A binder at this site on the ASCH domain-containing protein from Enterobacteriaceae had to cover aromatic and aliphatic side chains while also accommodating several glutamates, a lysine and the exposed backbone of loops. Burying the greasy parts is generally favorable, but any polar group that loses its water in the process needs a new partner.

Target sequence: MSDLKSYWQDKYPSAFCWSFGDSPELADELAALVVAGKKRGTCGSLASYQQELLPVTPGAYHIVLDGKGKAVCVIRTLALRLIRFNEMNAELAALEGEGDLSLAYWQSAHQAFFEREGTWAPDMELVYEEFAVIEVA

Starting nanobody (VHH): QLQLVESGGGLVQAGGSMRLSCAASGSISNRVMGWHRQAPGKQRELVAAIMNGRINYDDSVKGRFTISRDNTKNTVYLQMNSLKVEDTAVYYCARQPYRRSPRLYWGQGTQVTVSS

Modelled complex:
């Protein structure tokens, strides 16, 4: 019998299958926020988006994995937008669901993320993604 | 951890063909998988990527190389035709586990040498 990952792969044959973040620990945290209904947005640097092997477009399905590779939910990309880091607003920051949902928390956490990636600049361009949760484990 | 093991490399004459294989230790369904290569003294560069039926090729290999996968064997293939001396490189299988990070996970590589 199929596990949940196999079931979702069959149900959503075009879905991407990957994790949020850049480490197993961050993948666990971000996946939990999605499952809890707190996280409905995500972003990355424009530089990283342009280097992606297969770009994400609106309407794409994603099978989200936790830090252990376990499938925990299915999401669907609703929108992509280009914004600069220093143009982020409180509404979009809150949709990422992190910490106290504040812009200040978002700025601190994402500066650290982009410093690890090597892309940090205060005016860097981001691709911001809004998504819907379709199924939860 | 999903492990990647490449095979199929070796010596081939220019104009020849070669098929590389990348065996994964677990499911590759719906995962973005790719082949990269690194020529001596050069940086590692993308060759081809696949996620199920979606495929991307570097312009330098379009029409000559074909990426494919067998999900039942958890294997990704790179069929290389009309090989040129400039295709000489170590070829690496890669996967992209994180959507907001360019970090890729690599196999150990397989040498392809194209002689004139």
């Amino acid at each position: 019998m199929s596990d949940l990952k196999s079931y979702w792969q069959d149900k959503y044959p075009s879905a991407f299958c990957w994790s949020f973040g850049d480490s197993p620990e961050l993948a666990d945290e971000l996946a939990a926020l999605v499952v809890a209904g707190k996280k409905r947005g995500t972003c990355g640097s424009l530089a990283s988006y342009q280097q992606e092997l297969l770009p994400v477009t609106p309407g794409a399905y994603h099978i989200v994995l936790d830090g252990k590779g376990k499938a925990v939910c299915v999401i669907r990309t609703l929108a992509l937008r280009l914004i600069r880091f220093n143009e982020m607003n409180a509404e979009l920051a809150a949709l990422e669901g992190e910490g106290d949902l504040s812009l200040a928390y978002w700025q601190s956490a994402h500066q650290a993320f982009f410093e690890r990636e090597g892309t940090w600049a205060p005016d860097m361009e981001l691709v911001y993604e809004e998504f819907a949760v379709i199924e939860v484990a | 951890q999903l492990q990647l093991v490449e095979s199929g490399g070796g010596l081939v004459q220019a104009g020849g063909s070669m098929r590389l294989s990348c065996a994964a230790s677990g499911s590759i369904s719906n995962r973005v998988m790719g082949w990269h290569r690194q020529a001596p003294g050069k940086q590692r560069e993308l060759v081809a990527a696949i996620m199920n039926g979606r495929i991307n090729y570097d312009d330098s290999v379009k029409g000559r190389f074909t990426i494919s996968r067998d999900n039942t064997k958890n294997t990704v293939y790179l069929q290389m035709n009309s090989l040129k001396v400039e295709d000489t490189a170590v070829y690496y299988c890669a996967r992209q586990p994180y959507r907001r990070s360019p970090r890729l996970y690599w196999g150990q590589g397989t040498q392809v040498t194209v002689s004139s």

Residues are numbered sequentially along each chain, not by an antibody scheme. All structures and effects on binding were computed rather than measured, and they may be mistaken.

In the starting model, which served as the first baseline, the binder's CDR1 lay against target Q9 and A15 to C17. CDR2 covered target F16, L53 and L54, while CDR3 reached target W18, E117 and E129.

Step 1 made the CDR3 substitution R100→F, and predicted affinity increased. The arginine had only grazed the target, whereas the phenylalanine rested against target C43, G44 and Y49, with its backbone hydrogen-bonded to target S48 and E52. A flat, uncharged ring probably suited this patch of strand and tyrosine better than a flexible cation. CDR1 also shifted, giving up target Q9 as binder N30 found target K5. This design became the baseline.

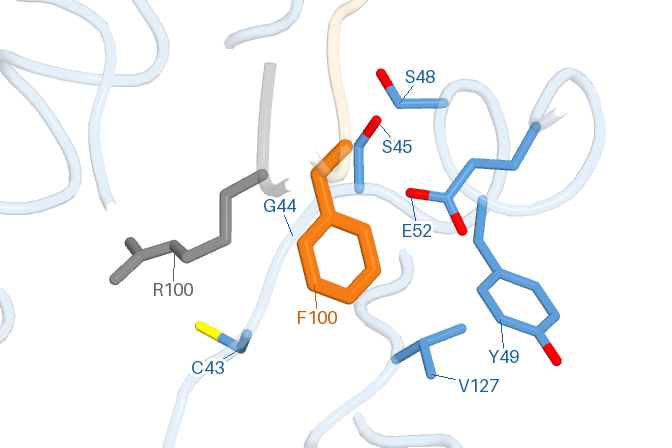
R100→F near target C43, G44 and Y49, with the old side chain gray, the new one orange and target residues blue. The close-ups each come from a single predicted structure, whose polar contacts are dashed; a bond that most other predictions lack is treated as absent in the text.

Step 2 combined N30→D in CDR1 with Y98→K in CDR3, and the design ranked far higher. At binder position 30, a hydrogen bond to target K5 became a salt bridge. Binder K98 formed a salt bridge with target E117, which the tyrosine had hardly reached. Matching charges on separate target helices plausibly explained the gain, although neither substitution was tested alone. Both were carried forward.

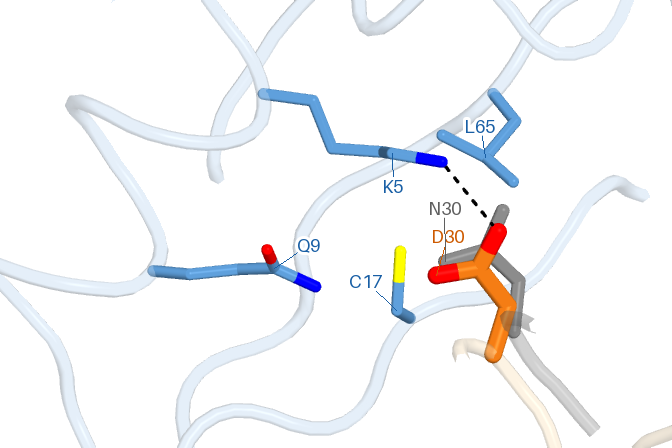
N30→D with target K5, Q9, C17 and L65.

With D30→W in CDR1 and I50→F in CDR2, step 3 saw predicted affinity fall sharply. The tryptophan leaned on target Q9, forfeiting the aspartate's salt bridge to target K5 and its contact with C17. Binder position 50 only skimmed target L54 with either side chain. The lost charge pair was the most visible cause, but an effect of the bulkier F50 within the nanobody could not be excluded.

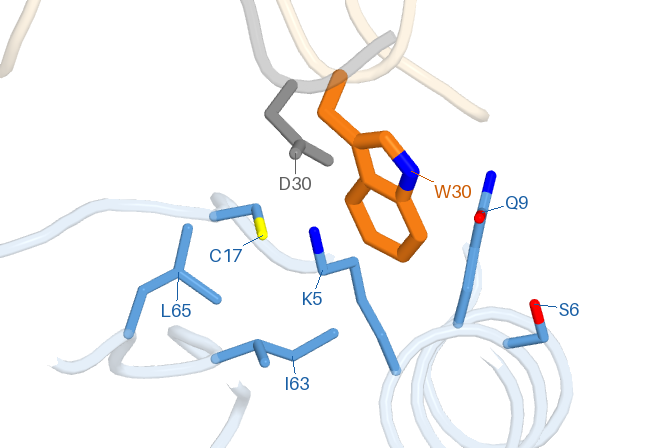
D30→W with target K5, Q9, C17 and L65.

Step 4 tried R99→W in CDR3 and ranked far worse. The arginine had lain against target W18 and V56 while forming salt bridges with target E52 and E129. The variant could not be placed reliably on the target, so its contacts were unknown. An indole cannot balance those carboxylates, which suggested that the arginine's charge and reach helped anchor the loop.

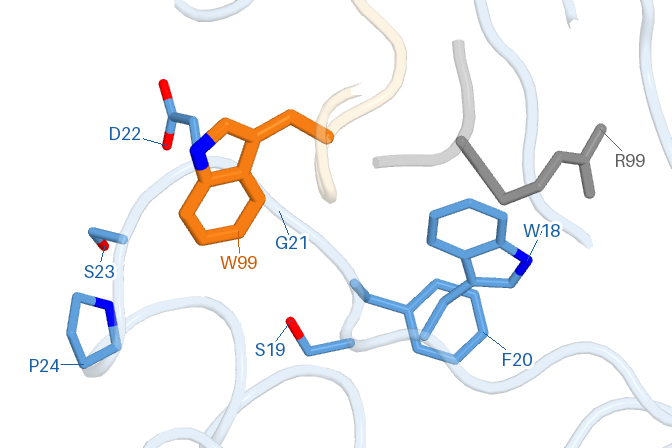
R99→W laid onto the earlier design's pose, beside target W18 through P24.

In step 5, the CDR2 substitution R54→T left predicted binding essentially unchanged. Threonine kept the contact with target L54 but lost the one with F16, along with a hydrogen bond to the target's S14 backbone. Nearby, binder N52 exchanged its hydrogen bond to the backbone of target A15 for bonds to those of Q9 and P13, perhaps compensating. The baseline retained R54.

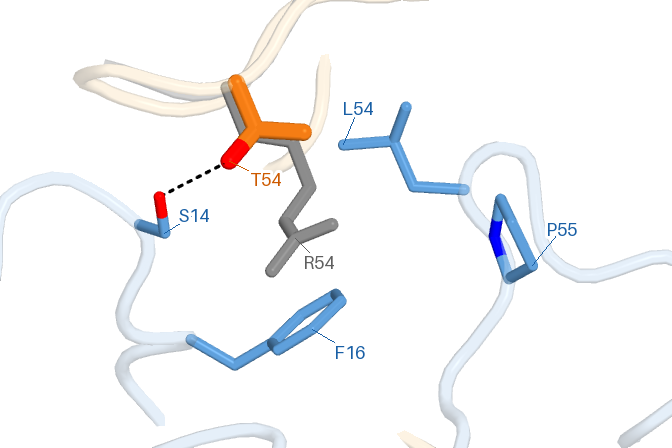
R54→T with target S14, F16, L54 and P55.

Step 6 paired F100→Y with P102→S, both in CDR3, and predicted binding was greatly reduced. The tyrosine hydrogen-bonded to target E129 but left C43, and binder R99 lost its salt bridge to target E52. The proline had rested on target E117 and bonded through its backbone to target Q51, whereas the serine's backbone bonded to target S48. Either the added ring hydroxyl or a more flexible loop could have been responsible.

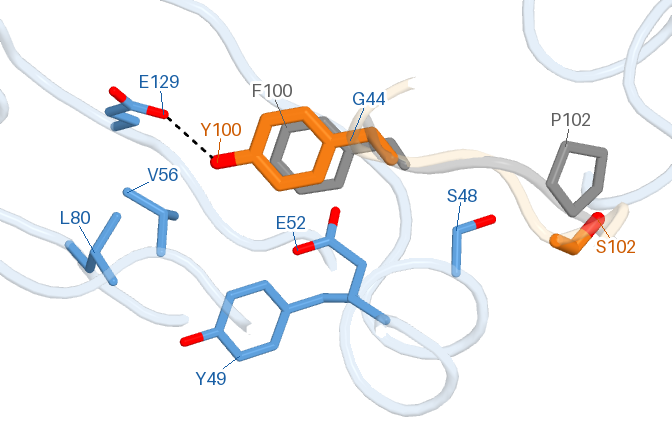
F100→Y and P102→S with target G44, S48, Y49, E52 and E129.

L104→I, toward the end of CDR3, ranked far lower in step 7. Neither side chain made more than glancing contact with the target, yet the backbone hydrogen bonds from binder S101 to target S48 and from binder P102 to target Q51 disappeared. Isoleucine branches closer to the backbone than leucine and may have altered the loop's shape. Its own contacts did not explain so large a loss.

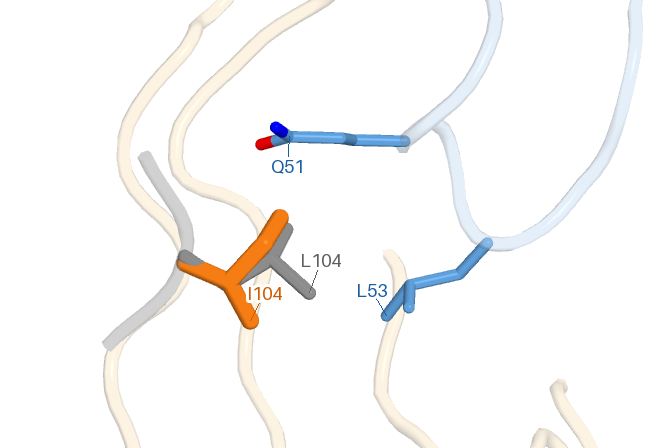
L104→I with target Q51 and L53.

Step 8 tested F100→Y alone, and predicted affinity decreased. Again the tyrosine gained a hydrogen bond to target E129 and lost contact with C43, while binder R99 let go of target E52 and V56. The hydroxyl seemed to disturb the arginine's arrangement with the glutamates, costing more than the new bond returned. The drop was smaller than in step 6, implying that P102→S had added harm there.

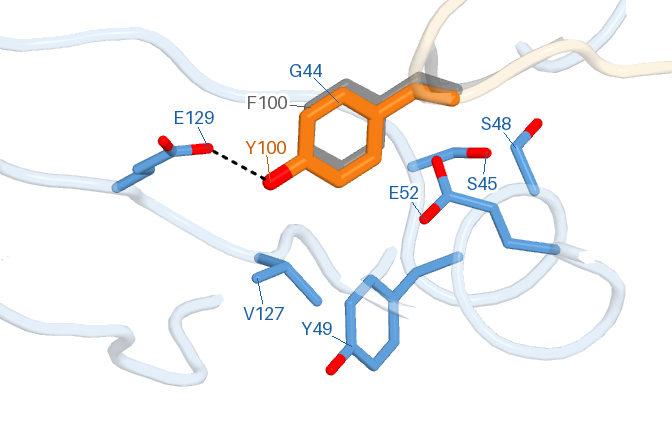
F100→Y with target G44, Y49, E52, V127 and E129.

Step 9 introduced R54→Q in CDR2 and F100→W in CDR3, and the pair ranked worse. Glutamine preserved the hydrogen bond to the target's S14 backbone and the contact with F16, but no longer reached target L54. Tryptophan covered much the same patch as phenylalanine and extended to target T42. Binder R99 again lost its salt bridge to target E52, possibly because the larger ring crowded it.

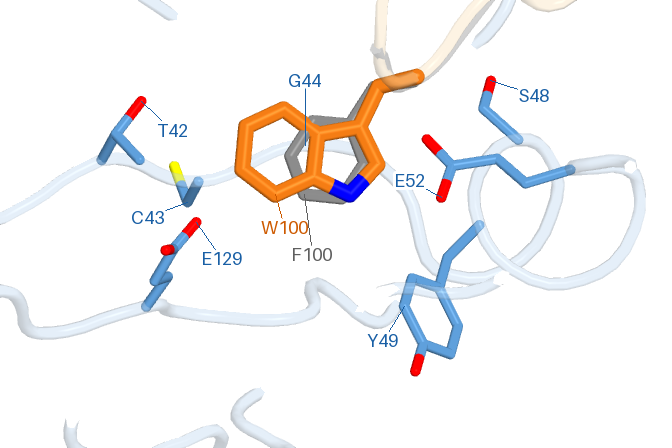
F100→W with target T42, C43, G44 and Y49.

After M33→F in CDR1 and K98→Y in CDR3, predicted affinity fell in step 10. The restored tyrosine touched target D22 and replaced the salt bridge to target E117 with a hydrogen bond. Binder position 33 remained at the fringe of target L53. The result fitted a preference for positive charge at binder position 98, though the accompanying phenylalanine prevented a firm assignment.

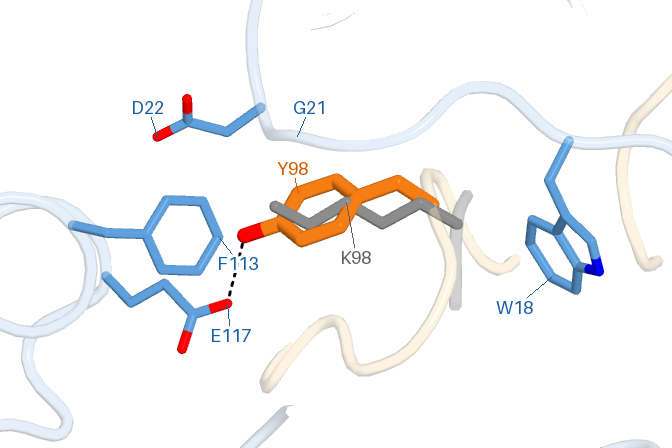
K98→Y with target W18, D22 and E117.

Step 11 changed adjacent CDR3 residues, F100→G and S101→T, and predicted affinity decreased steeply. Glycine kept a backbone hydrogen bond to target E52 but had no side chain to cover target C43, G44 and Y49. Threonine lost the serine's backbone hydrogen bond to target S48. Vacating the ring's patch was a likely cause, with an unknown share due to the threonine.

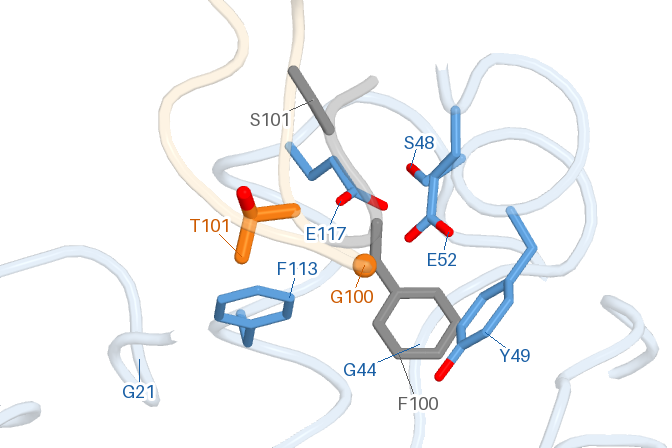
F100→G and S101→T with target G44, S48, Y49, E52 and E117.

Step 12 isolated F100→W, which ranked lower. The indole retained the phenylalanine's contacts and added packing against target T42 and E52, but binder R99 lost its salt bridge to that same glutamate. Extra surface contact apparently did not repay the disrupted charge pair. This substitution alone could have accounted for step 9, and the baseline remained the design from step 2.

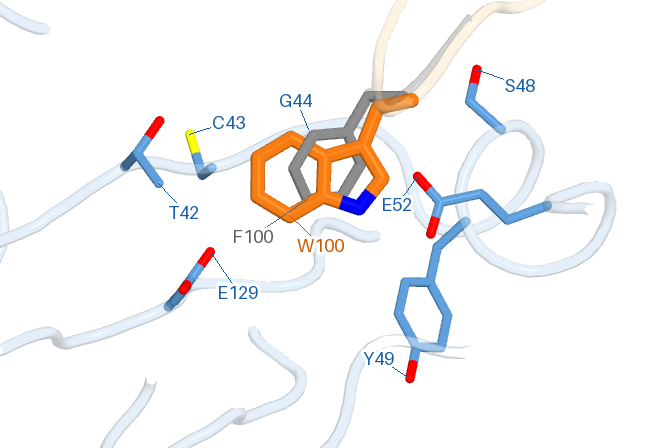
F100→W with target T42, Y49, E52 and E129.

Step 13 brought V32→P in CDR1 together with G53→I in CDR2, and predicted binding was improved. Proline kept the valine's contact with target L53 but not those with W18 and L54. Isoleucine settled against target P13 and S14, where glycine had offered only a backbone hydrogen bond, and binder N52 took over bonding to the P13 backbone. Binder R31 also gained a hydrogen bond to the backbone of target C17. New packing, a stiffer CDR1 or both may have helped, and both substitutions entered the baseline.

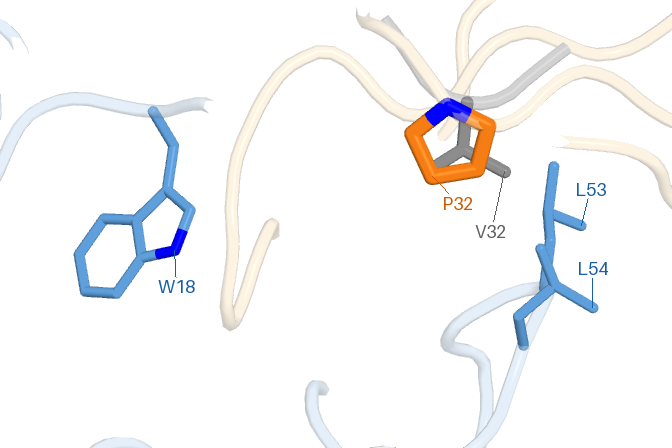
V32→P with target W18, L53 and L54.

In step 14, R54→G in CDR2 reduced predicted binding. In this baseline the arginine had stretched across target S14 and F16 and hydrogen-bonded to the backbone of target P55. Glycine lost all of that, and a regained salt bridge between binder K98 and target E117 did not make up for it. Since threonine had been tolerated earlier, the position seemed to need some side-chain packing more than a positive charge.

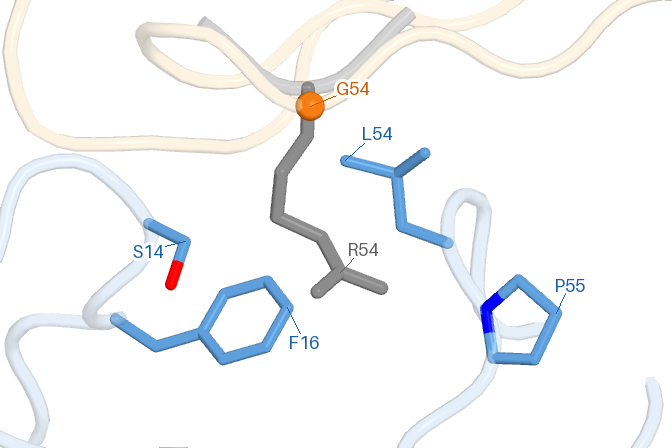
R54→G with target S14, F16, L54 and P55.

Step 15 joined M51→L in CDR2 to P102→S in CDR3, and the design ranked much worse. Leucine met target F16 as methionine had. Serine sat against target S48 and Q51, without the proline's contact with target E117 or its backbone hydrogen bond to Q51. Binder R99 also lost its salt bridge to target E52. The resemblance to step 6 pointed toward the proline as a support for CDR3, though it did not clear the leucine.

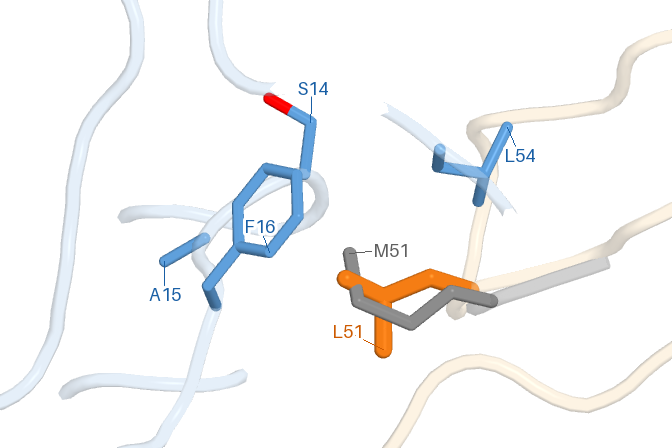
M51→L with target S14, A15, F16 and L54.

With N52→D in CDR2 and S101→E in CDR3, predicted affinity fell a long way in step 16. Aspartate hydrogen-bonded to target S14 instead of the P13 backbone, and binder M51 and I53 lost their packing on target F16, P13 and S14. Glutamate gave up the serine's backbone hydrogen bonds to target S48 and Q51. Either acid may have been a poor match, since aspartate lacks asparagine's side-chain donor and the glutamate entered an already acidic region.

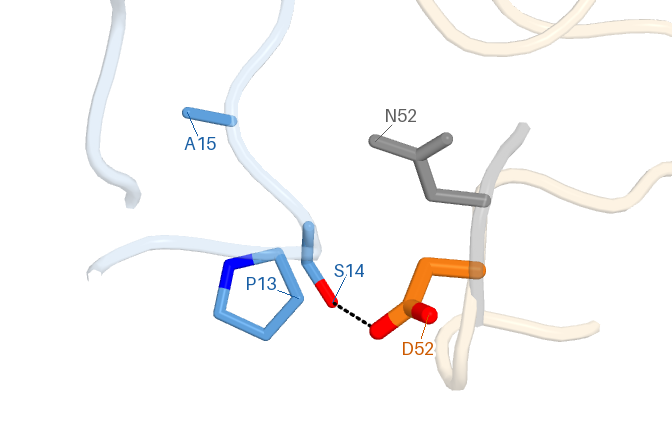
N52→D with target P13, S14 and A15.

Step 17 made the CDR1 substitution G34→T, and predicted binding was strongly reduced. Threonine pressed against target L53, which glycine had scarcely reached. In CDR3, however, binder R99 lost target E52 and binder F100 lost target E129. The added bulk may have shifted how the target loop bearing E52 and L53 sat against the nanobody.

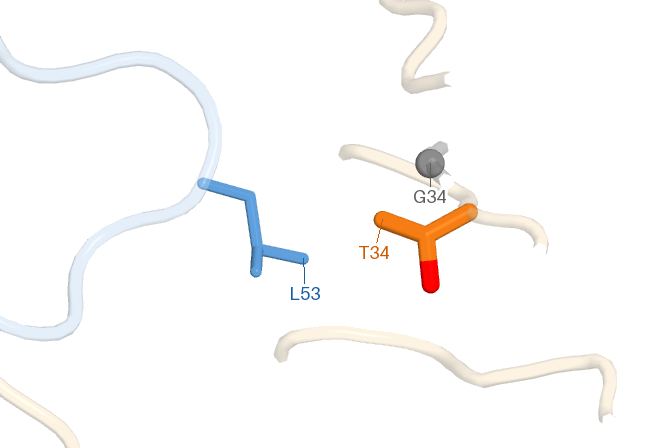
G34→T beside target L53.

Step 18 combined N52→V in CDR2 with P102→Y in CDR3 and ranked lower. Valine could not supply the side-chain hydrogen bond to the target's P13 backbone. Tyrosine kept the proline's contacts and added target A47 and T119, but neighboring binder S101 lost its backbone hydrogen bonds to target S48 and Q51. The lost polar contacts probably outweighed the wider packing, though the two substitutions could not be separated.

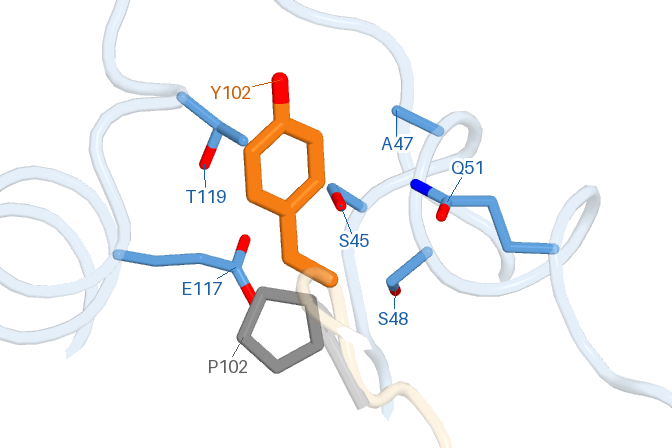
P102→Y with target A47, Q51, E117 and T119.

The best design overall came from step 13 and carried N30→D, V32→P, G53→I, Y98→K and R100→F. It ranked far higher than the starting nanobody, and its interface was predicted with confidence.

Final sequence: QLQLVESGGGLVQAGGSMRLSCAASGSISDRPMGWHRQAPGKQRELVAAIMNIRINYDDSVKGRFTISRDNTKNTVYLQMNSLKVEDTAVYYCARQPKRFSPRLYWGQGTQVTVSS

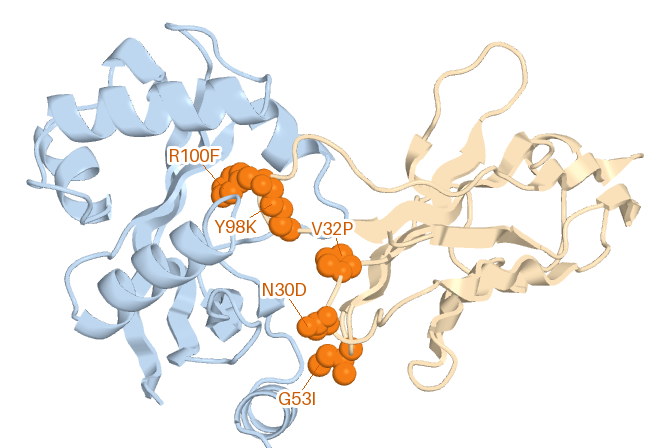
The final complex, with the target pale blue, the binder pale orange and side chains that differ from the start as orange spheres.

The predictions favored an interface centered on the binder's CDR3, with arginine at 99 bridging target E52 and E129 and phenylalanine at 100 covering target C43, G44 and Y49. That plain ring outranked arginine, tyrosine and tryptophan. Binder S101 and P102 made backbone bonds to the target helix bearing S48 and Q51, apparently helped by leucine at 104. Lysine at binder position 98 had weaker support, because it was never isolated and its salt bridge was absent from the final model.

Elsewhere on the binder, the favored combination was an acid at 30 facing target K5, proline at 32 against target L53, and methionine at 51 on target F16. It also included a hydrogen-bond donor at 52 and an aliphatic side chain at 53, both beside target P13. These preferences all came from paired substitutions. Single substitutions favored glycine over threonine at binder position 34 and a side chain able to pack at 54.

The predictions argued against extra size or a hydroxyl on the binder's ring at 100, serine at 102, isoleucine at 104 and acids placed together at 52 and 101. Most consistently, they disfavored new contacts gained at the expense of the salt bridge between binder R99 and target E52, or of the backbone hydrogen bonds that held CDR3 against the target.